Biochemist: The target is the hydrogenase maturation factor HypA from Bacillota: MHELGIVFHIINSLESVGRENQLTQVANVTLEIGEVSGVVDSYLKDCWKWASEKSSLLRGAKLITQEIPAVTYCEDCHQTYGTVEHGKVCPFCLGGNTYLVAGNEFNIKEIEAC

The starting antibody Fv is: VH: QVQLVQSGAEVKKPGSSVKVSCKASGYDFKIHNTHWVRQAPGQGLEWMGEILALFDTTDYNQRFKGRVTITADESTSTAYMELSSLRSEDTAVYYCAREGDYVYPALDIWGQGTLVTVSS VL: DIVMTQTPLSLSVTPGQPASISCRSSQSLLDLYFFIDLHWYLQKPGQSPQLLIYEASKRASGVPDRFSGSGSGTDFTLKISRVEAEDVGVYYCMQSTSDPWTFGQGTKLEIK

Co-folded model of the target and the binder:
């Protein structure tokens, strides 16, 4: 959706970290992205390729993305289940008293820099 | 000077279509999402959709599903919004707005608005 | 859709006095990459909306420091420390966390 804006936020954050830590080159940036976060991986990587070339710190850096599976908890029977497969209706008890416990994250997991 | 300049007011009959233009200047048009927001007389603001010209990617408010088409022409730095099957309820001022500089998703520059009147 | 509810809908303020406008979202506004996706706009009479506060608390360029924003989660507040005649108009909050982007119904500020 707003993948270019997301990429610019990441780049700006990493440039700030680079200045504070006197980094000169970033080789890899690893993100954790929740399965139901709404982020489209292919668009994010296209945006990264275009935008990172504008940064001396991040030029040539690879964007690595790791998916966090979406998991839902059922209050009615105290089970967890895959959100994408079953949605808001618990597959064990057919109850609807459920909420998401993982899968909407967007985190910078690690960077590889000098 | 960063600005968005919209096409002039239009009077339309029910069932027809309208296409409003929004010309950007003073910034790199293709890397900012351009949004369309409307305001019926005496009413609040309603988001219609957006486009990023760099990748020609669009998103629409589902309440307009099938009636709104947003396009952009990178070579002229112009976004367009077309609303079809017009009804009297579509009478409104239509704004284009720029999503802010690349660090925040707010609408920081707005066009002057285009009044579209739908009447028989 | 995330529903944005503003209170009050209308406000009449003596010049020089403070004003406060509340905005509540129907669900928590996500902080995508350390940003709170709640923004405030002012639409002066006969004009386009203009950005006033972004990310709940940051003033847009050219906005006087008598304007301040605060809040997180579902509850947000816009404050004007000393209302001036030029502050007349309709104030809108907007969320950009989730599609569709949605606005509050507006708060009309008048001078008494």
């Amino acid at each position: 959706m707003h993948e270019l804006g997301i990429v610019f936020h990441i780049i700006n954050s990493l440039e700030s970290v680079g200045r504070e830590n006197q980094l000169t080159q970033v080789a890899n940036v690893t993100l954790e992205i929740g399965e139901v976060s709404g982020v489209v991986d292919s668009y994010l990587k296209d945006c990264w390729k275009w935008a990172s070339e504008k940064s001396s710190l991040l030029r040539g850096a690879k964007l690595i993305t790791q998916e966090i599976p979406a998991v839902t908890y059922c209050e009615d029977c105290h089970q967890t289940y895959g959100t994408v497969e079953h949605g808001k209706v618990c597959p064990f008890c057919l109850g609807g008293n459920t909420y998401l416990v993982a899968g909407n994250e967007f985190n910078i997991k690690e960077i590889e820099a000098c | 000077q960063v600005q968005l300049v919209q096409s002039g007011a239009e009077v339309k009959k029910p069932g027809s279509s309208v296409k409003v233009s929004c010309k950007a200047s003073g910034y790199d048009f293709k890397i900012h999402n351009t949004h369309w927001v409307r305001q019926a007389p005496g009413q609040g603001l309603e988001w219609m959709g957006e486009i990023l010209a760099l990748f020609d990617t669009t998103d629409y408010n589902q309440r307009f599903k099938g009636r709104v088409t947003i396009t952009a022409d990178e070579s002229t730095s112009t976004a367009y919004m077309e609303l079809s099957s017009l009804r009297s309820e579509d009478t409104a001022v239509y704004y284009c707005a720029r999503e802010g500089d690349y660090v925040y998703p707010a609408l920081d520059i707005w066009g002057q608005g285009t009044l579209v009147t739908v009447s028989s | 859709d995330i529903v944005m509810t503003q209170t009050p809908l209308s406000l009449s303020v003596t010049p020089g006095q403070p004003a406060s406008i509340s905005c509540r979202s129907s669900q928590s506004l996500l902080d995508l990459y350390f940003f709170i996706d709640l923004h405030w706009y002012l639409q002066k009479p006969g004009q386009s909306p203009q950005l006033l506060i972004y990310e709940a608390s940051k003033r847009a360029s050219g906005v006087p420091d008598r304007f301040s924003g605060s809040g997180s989660g579902t509850d947000f507040t816009l404050k004007i420390s000393r209302v001036e005649a030029e502050d007349v108009g309709v104030y809108y909050c907007m969320q950009s966390t989730s599609d569709p982007w949605t606005f509050g119904q507006g708060t009309k500020l008048e001078i008494k």

Structural biologist: All structures and outcomes here are computed predictions, with nothing measured at the bench.

Biochemist: Numbering sequentially along the heavy chain (HC) and light chain (LC), what does HC Y104P + LC D99P do?

Structural biologist: Neither original residue keeps a steady hold on the target. The mutant underperforms the start in silico. It has no reliable placement, perhaps because proline distorts one or both CDR3 loops. The start remains the working design.

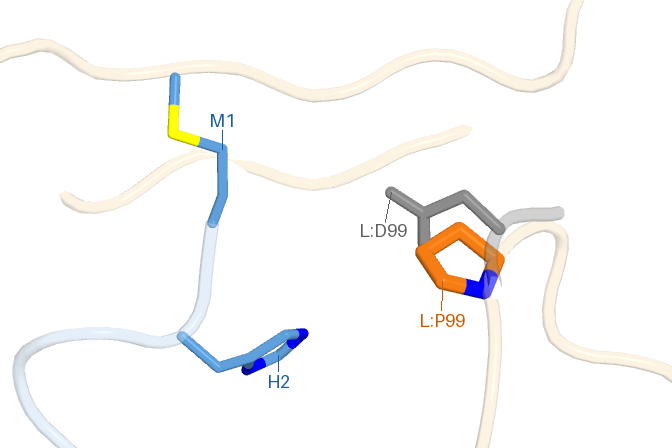
LC D99P is shown near target Met1 and His2, with the old side chain gray, the new one orange and target residues blue. Dashes in these pictures mark polar contacts in a single prediction; the text counts only contacts that most of the models share.

Biochemist: What about HC T57I?

Structural biologist: Thr57, in CDR-H2, rests against target Tyr43. The result is about level with the working design, so threonine stays. Isoleucine reaches target Met1 too, but HC Ile31 loses target Phe8, and the contact changes may cancel out.

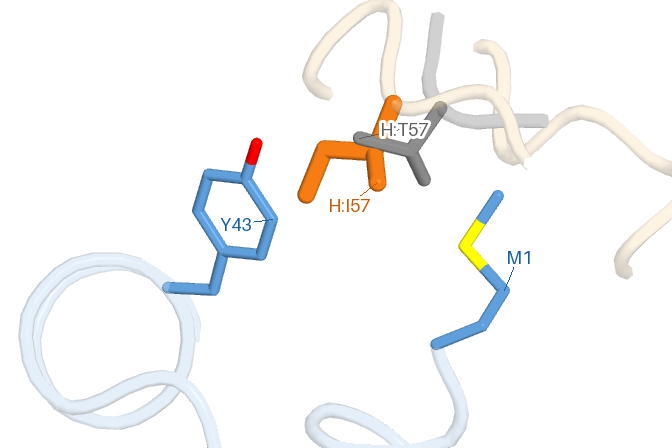
HC T57I is shown with target Met1 and Tyr43.

Biochemist: And LC Y33L?

Structural biologist: Tyr33, in CDR-L1, lies against target Ile6 and Phe106. This replacement outperforms by a wide margin in silico and gives the new working design. Leucine keeps both partners and adds target His9. A smaller side chain with no hydroxyl probably fits this largely hydrophobic patch better.

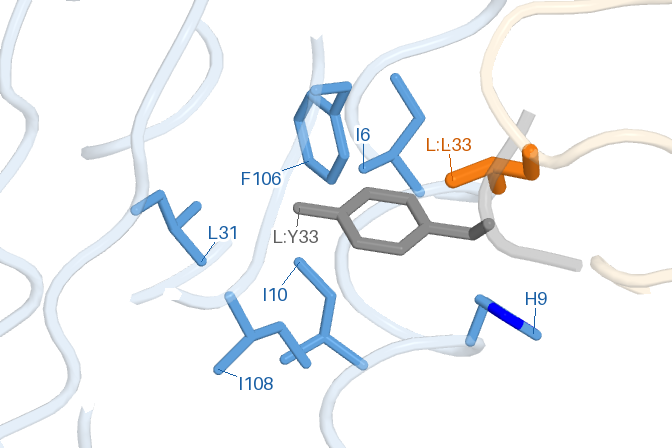
LC Y33L is shown among target residues including Ile6, His9 and Phe106.

Biochemist: How does HC I31Y + LC W101S fare?

Structural biologist: Ile31 in CDR-H1 touches target Trp50, and Trp101 in CDR-L3 touches target His2. The pair underperforms badly, and no dependable binding mode emerges. Tyrosine may crowd Trp50, or serine may leave a gap beside His2.

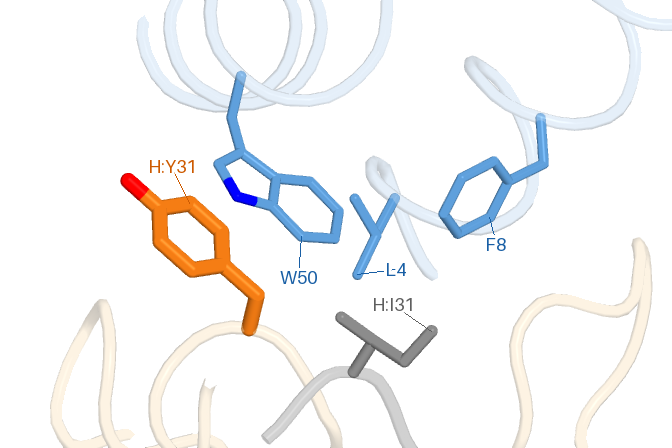
HC I31Y is shown with target Leu4, Phe8 and Trp50.

Biochemist: What happens with HC F55V + LC F35R?

Structural biologist: Phe55 in CDR-H2 covers target Tyr43, Cys47 and Trp50, while Phe35 in CDR-L1 meets target His9. In silico, the mutant underperforms. Valine touches target Asp46 and Cys47 but neither aromatic residue, arginine finds no lasting partner, and HC Thr57 loses its hydrogen bond to target Tyr43. Removing either phenyl ring could cost useful packing.

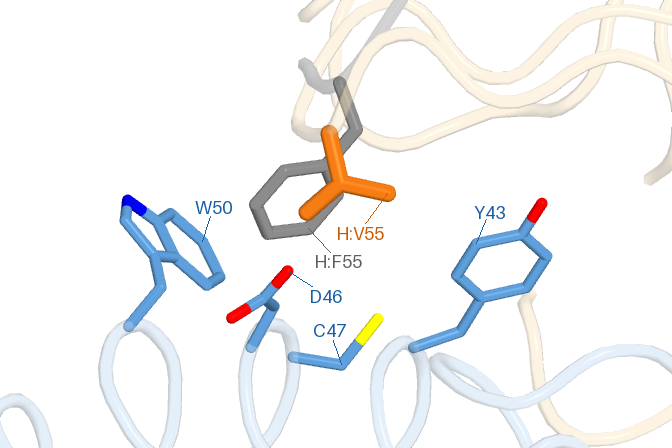
HC F55V is shown with target Tyr43, Asp46, Cys47 and Trp50.

Biochemist: And HC Y104L + LC D31N?

Structural biologist: Neither Tyr104 in CDR-H3 nor Asp31 in CDR-L1 consistently contacts the target. This mutant outperforms the working design, and both replacements are kept. Leucine stays off the target, while asparagine settles against target Met1. Shedding the charge may ease that approach, though either replacement could be responsible.

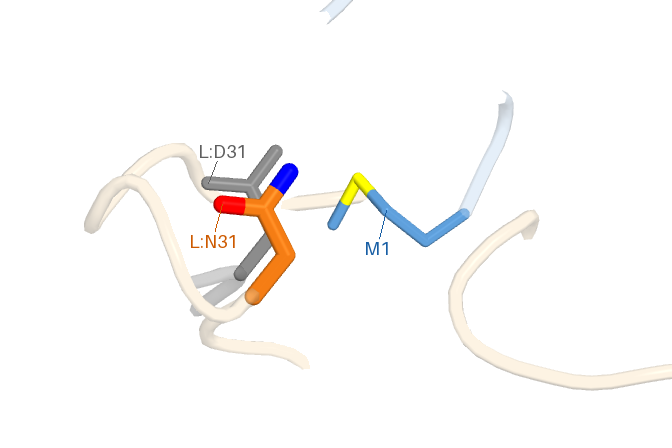
LC D31N is shown with target Met1.

Biochemist: What about HC K30L + HC I31L?

Structural biologist: In CDR-H1, Lys30 grazes target Trp50 and Ile31 sits against it. The mutant underperforms by a large margin. Leu30 makes no steady contact and Leu31 still meets Trp50, so the contacts hardly explain the drop.

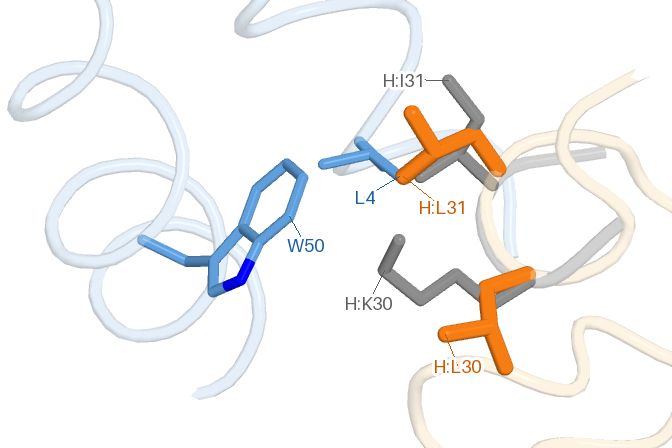
HC K30L + HC I31L is shown with target Leu4 and Trp50.

Biochemist: How about HC E50D + LC L32F?

Structural biologist: Glu50 in CDR-H2 both hydrogen-bonds to target His2 and presses against it. Leu32 in CDR-L1 touches target Met1, Ser37 and Phe106. Together the replacements underperform heavily in silico. Aspartate keeps only the hydrogen bond, while phenylalanine trades Met1 and Ser37 for target Ile6, which LC Leu33 loses. The shorter acid may loosen the fit, or the ring may displace its neighbor.

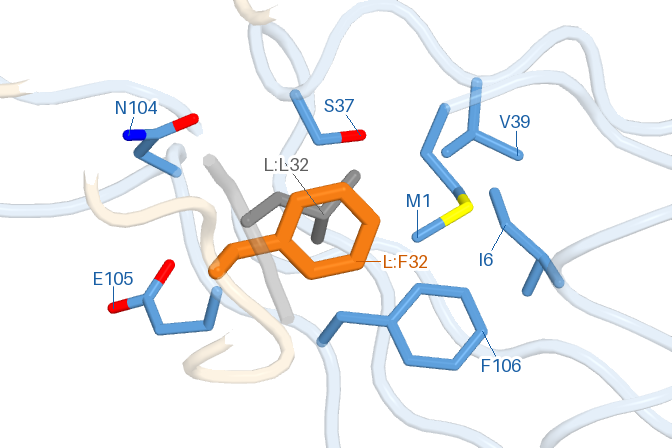
LC L32F is shown among target residues including Met1, Ile6, Ser37 and Phe106.

Biochemist: And HC F55W + HC Y102V?

Structural biologist: Phe55 lies along target Tyr43, Asp46 and Cys47. Tyr102 in CDR-H3 spans target Gly5, Phe8, His9 and Asn12, hydrogen-bonding to the last. This mutant greatly underperforms and cannot be placed with confidence. Tryptophan may be too bulky for one helix, or valine too short for the other.

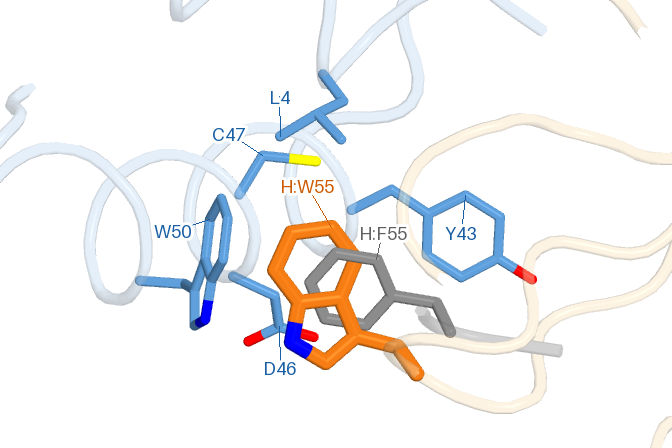
HC F55W is shown among target residues including Tyr43, Cys47 and Trp50.

Biochemist: What does LC F34N + LC A60F do?

Structural biologist: Phe34 in CDR-L1 and Ala60 in CDR-L2 have no regular target partners. The mutant outperforms in silico and becomes the working design. The new residues have no such partners either. HC Tyr102 switches from hydrogen-bonding target Asn12 to a backbone hydrogen bond with His9, while HC Leu52 and LC Trp101 ease off target Leu4 and His2, respectively. The contacts offer no clear explanation, so the benefit may be indirect.

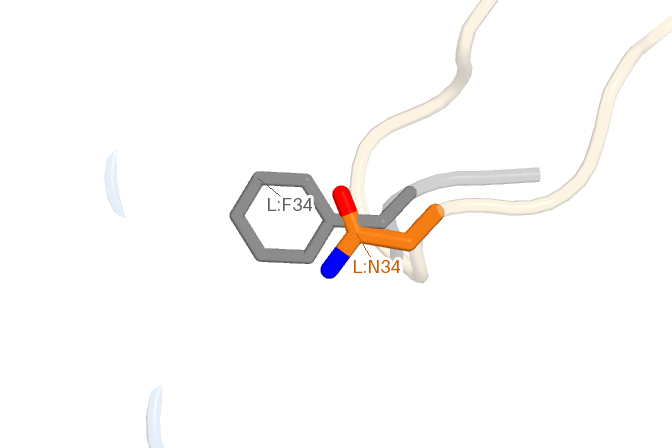
LC F34N is shown with no target residue near enough to draw.

Biochemist: What about HC E99Q + HC Y102D?

Structural biologist: Glu99 in CDR-H3 hydrogen-bonds to target His2, and Tyr102 covers the target helix from Gly5 to Asn12. The combination underperforms severely, with no convincing arrangement of the complex. Glutamine removes a charge that may suit His2, and aspartate puts a small acid where a broad ring lay. Either could hurt.

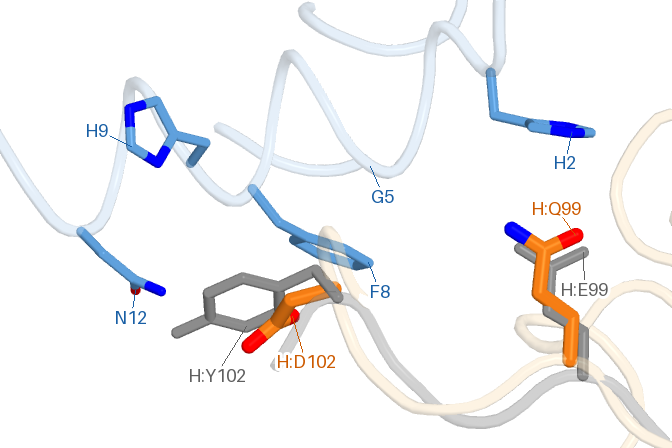
HC E99Q + HC Y102D is shown with target His2, Gly5, Phe8, His9 and Asn12.

Biochemist: And HC L52Y + LC L32P?

Structural biologist: Leu52 in CDR-H2 only brushes target Leu4 and Tyr43, whereas Leu32 nestles against target Met1, Ser37 and Phe106. In silico this underperforms by a long way. Its position on the target is uncertain, possibly because tyrosine crowds the interface or proline bends CDR-L1.

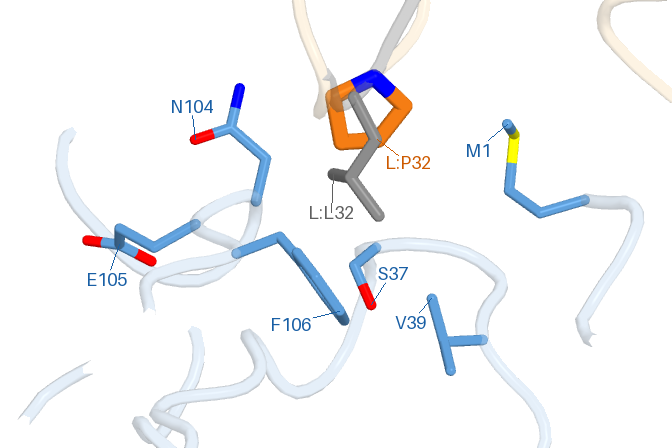
LC L32P is shown among target residues including Met1, Ser37 and Phe106.

Biochemist: How does HC Y102V + LC L32Q compare?

Structural biologist: Tyr102 lies across the helix around target Phe8 and His9, and Leu32 touches target Met1, Ser37 and Phe106. The mutant underperforms sharply. Valine loses hold of the helix, while glutamine keeps Phe106 and hydrogen-bonds to the Ser37 backbone. That bond apparently cannot repay the lost packing.

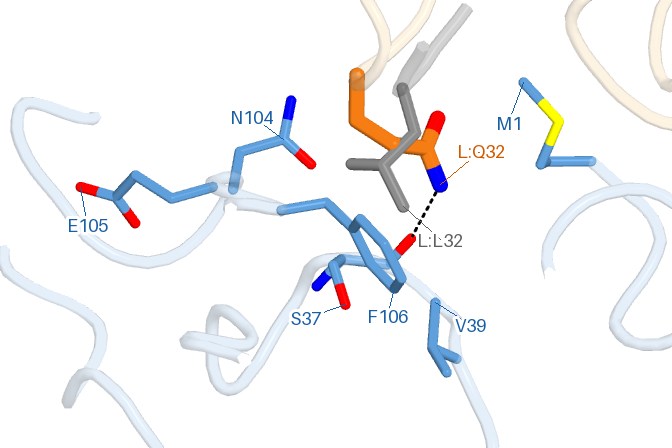
LC L32Q is shown among target residues including Met1, Ser37 and Phe106.

Biochemist: What of HC L52Y + LC F35G?

Structural biologist: Leu52 skims target Leu4 and Tyr43, and Phe35 leans on target His9. This pair also greatly underperforms, leaving no trustworthy placement. Both mutants carrying HC Tyr52 behave this way, which hints at limited room there, but neither isolates it.

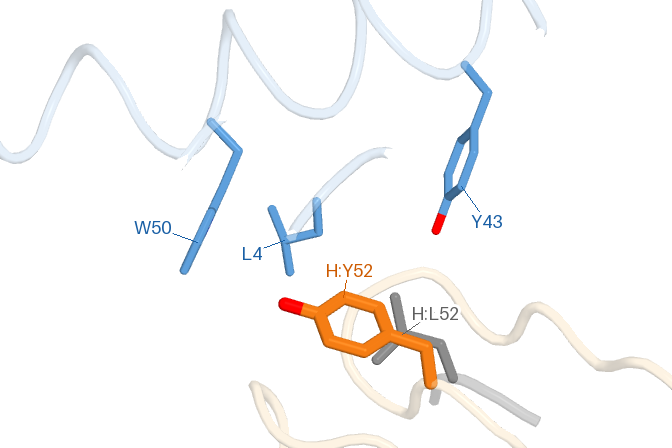
HC L52Y is shown with target Leu4, Tyr43 and Trp50.

Biochemist: And HC F55Y + LC F35E?

Structural biologist: Phe55 contacts target Tyr43, Asp46, Cys47 and Trp50, and Phe35 contacts target His9. The mutant underperforms heavily in silico. Tyrosine gains a hydrogen bond to the Asp46 backbone but loses Trp50, glutamate scarcely reaches His9, and LC Leu33 loses target Ile6. Lost packing again seems to outweigh added polar contacts.

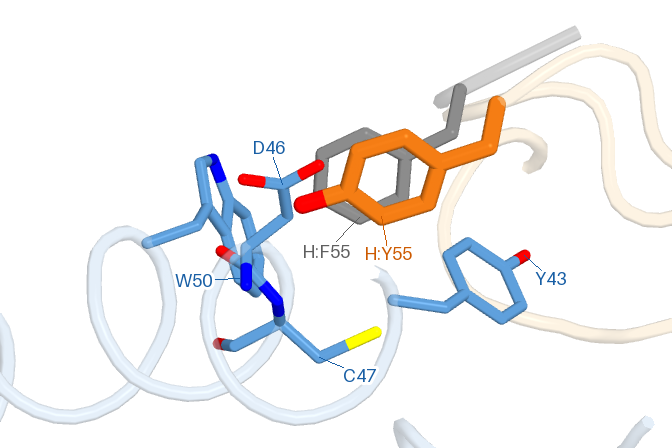
HC F55Y is shown with target Tyr43, Asp46, Cys47 and Trp50.

Biochemist: What does HC Y102L do alone?

Structural biologist: Tyr102 covers target Gly5, Phe8, His9 and Asn12, with a backbone hydrogen bond to His9. Leucine underperforms it. Only the Phe8 contact survives, although HC Val103 picks up target His9. Hydrophobicity alone seems insufficient without tyrosine's reach along the helix.

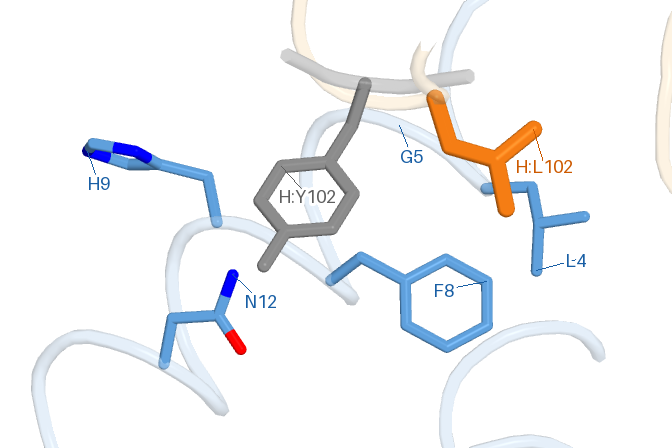
HC Y102L is shown with target Leu4, Gly5, Phe8, His9 and Asn12.

Biochemist: And HC N33Y + LC F35E?

Structural biologist: Asn33 in CDR-H1 lightly touches target His2, and Phe35 rests on target His9. The mutant roughly matches the working design and is not adopted. Tyrosine presses against His2 and hydrogen-bonds to target Tyr43, while glutamate only grazes target Met1 and His9. A gain at one position may offset a loss at the other.

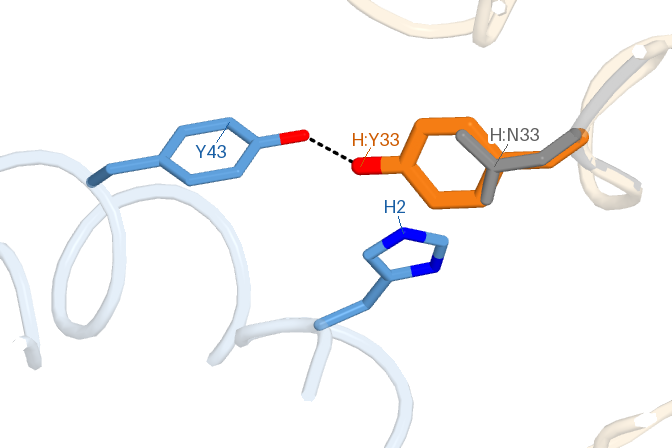
HC N33Y is shown with target His2 and Tyr43.

Biochemist: Which design is best overall?

Structural biologist: It carries HC Y104L with LC D31N + Y33L + F34N + A60F. It far outperforms the start in silico, and its predicted interface is moderately confident. Its sequence is: VH: QVQLVQSGAEVKKPGSSVKVSCKASGYDFKIHNTHWVRQAPGQGLEWMGEILALFDTTDYNQRFKGRVTITADESTSTAYMELSSLRSEDTAVYYCAREGDYVLPALDIWGQGTLVTVSS VL: DIVMTQTPLSLSVTPGQPASISCRSSQSLLNLLNFIDLHWYLQKPGQSPQLLIYEASKRFSGVPDRFSGSGSGTDFTLKISRVEAEDVGVYYCMQSTSDPWTFGQGTKLEIK

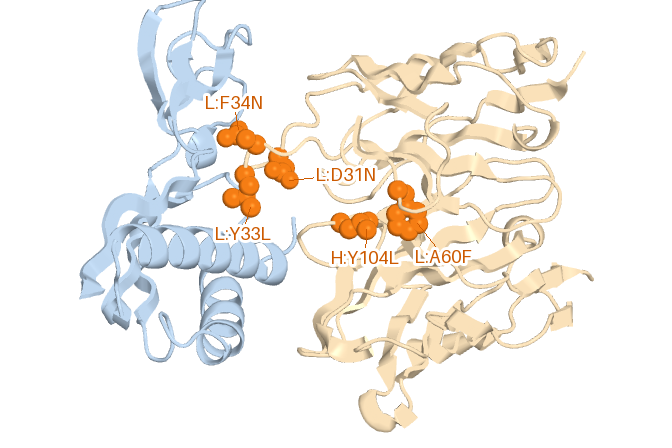
The final complex is shown with the target pale blue, the binder pale orange and side chains that differ from the start as orange spheres.

Biochemist: What does this target want from a binder?

Structural biologist: The predictions favor leucine over tyrosine at LC 33, against target Ile6, His9 and Phe106, and tyrosine at HC 102, along the target helix from Gly5 to Asn12. Single replacements support both choices.

The rest is less certain, resting on paired replacements and modelled contacts. HC Phe55 covers the target helix from Tyr43 to Trp50, with hydrophobic HC Ile31 and Leu54 beside Trp50, and either threonine or isoleucine at HC 57 beside Tyr43. The acidic HC Glu50 and Glu99 hydrogen-bond to target His2. LC Leu32 fits against target Met1, Ser37 and Phe106, and LC Phe35 meets target His9, although one mutant loses that ring at no net cost.

The predictions argue against shortening HC Tyr102, changing HC Phe55, adding bulk at HC 31, HC 52 or LC 32, and putting proline at the loop positions tried. They generally favor keeping close packing over trading it for an extra hydrogen bond.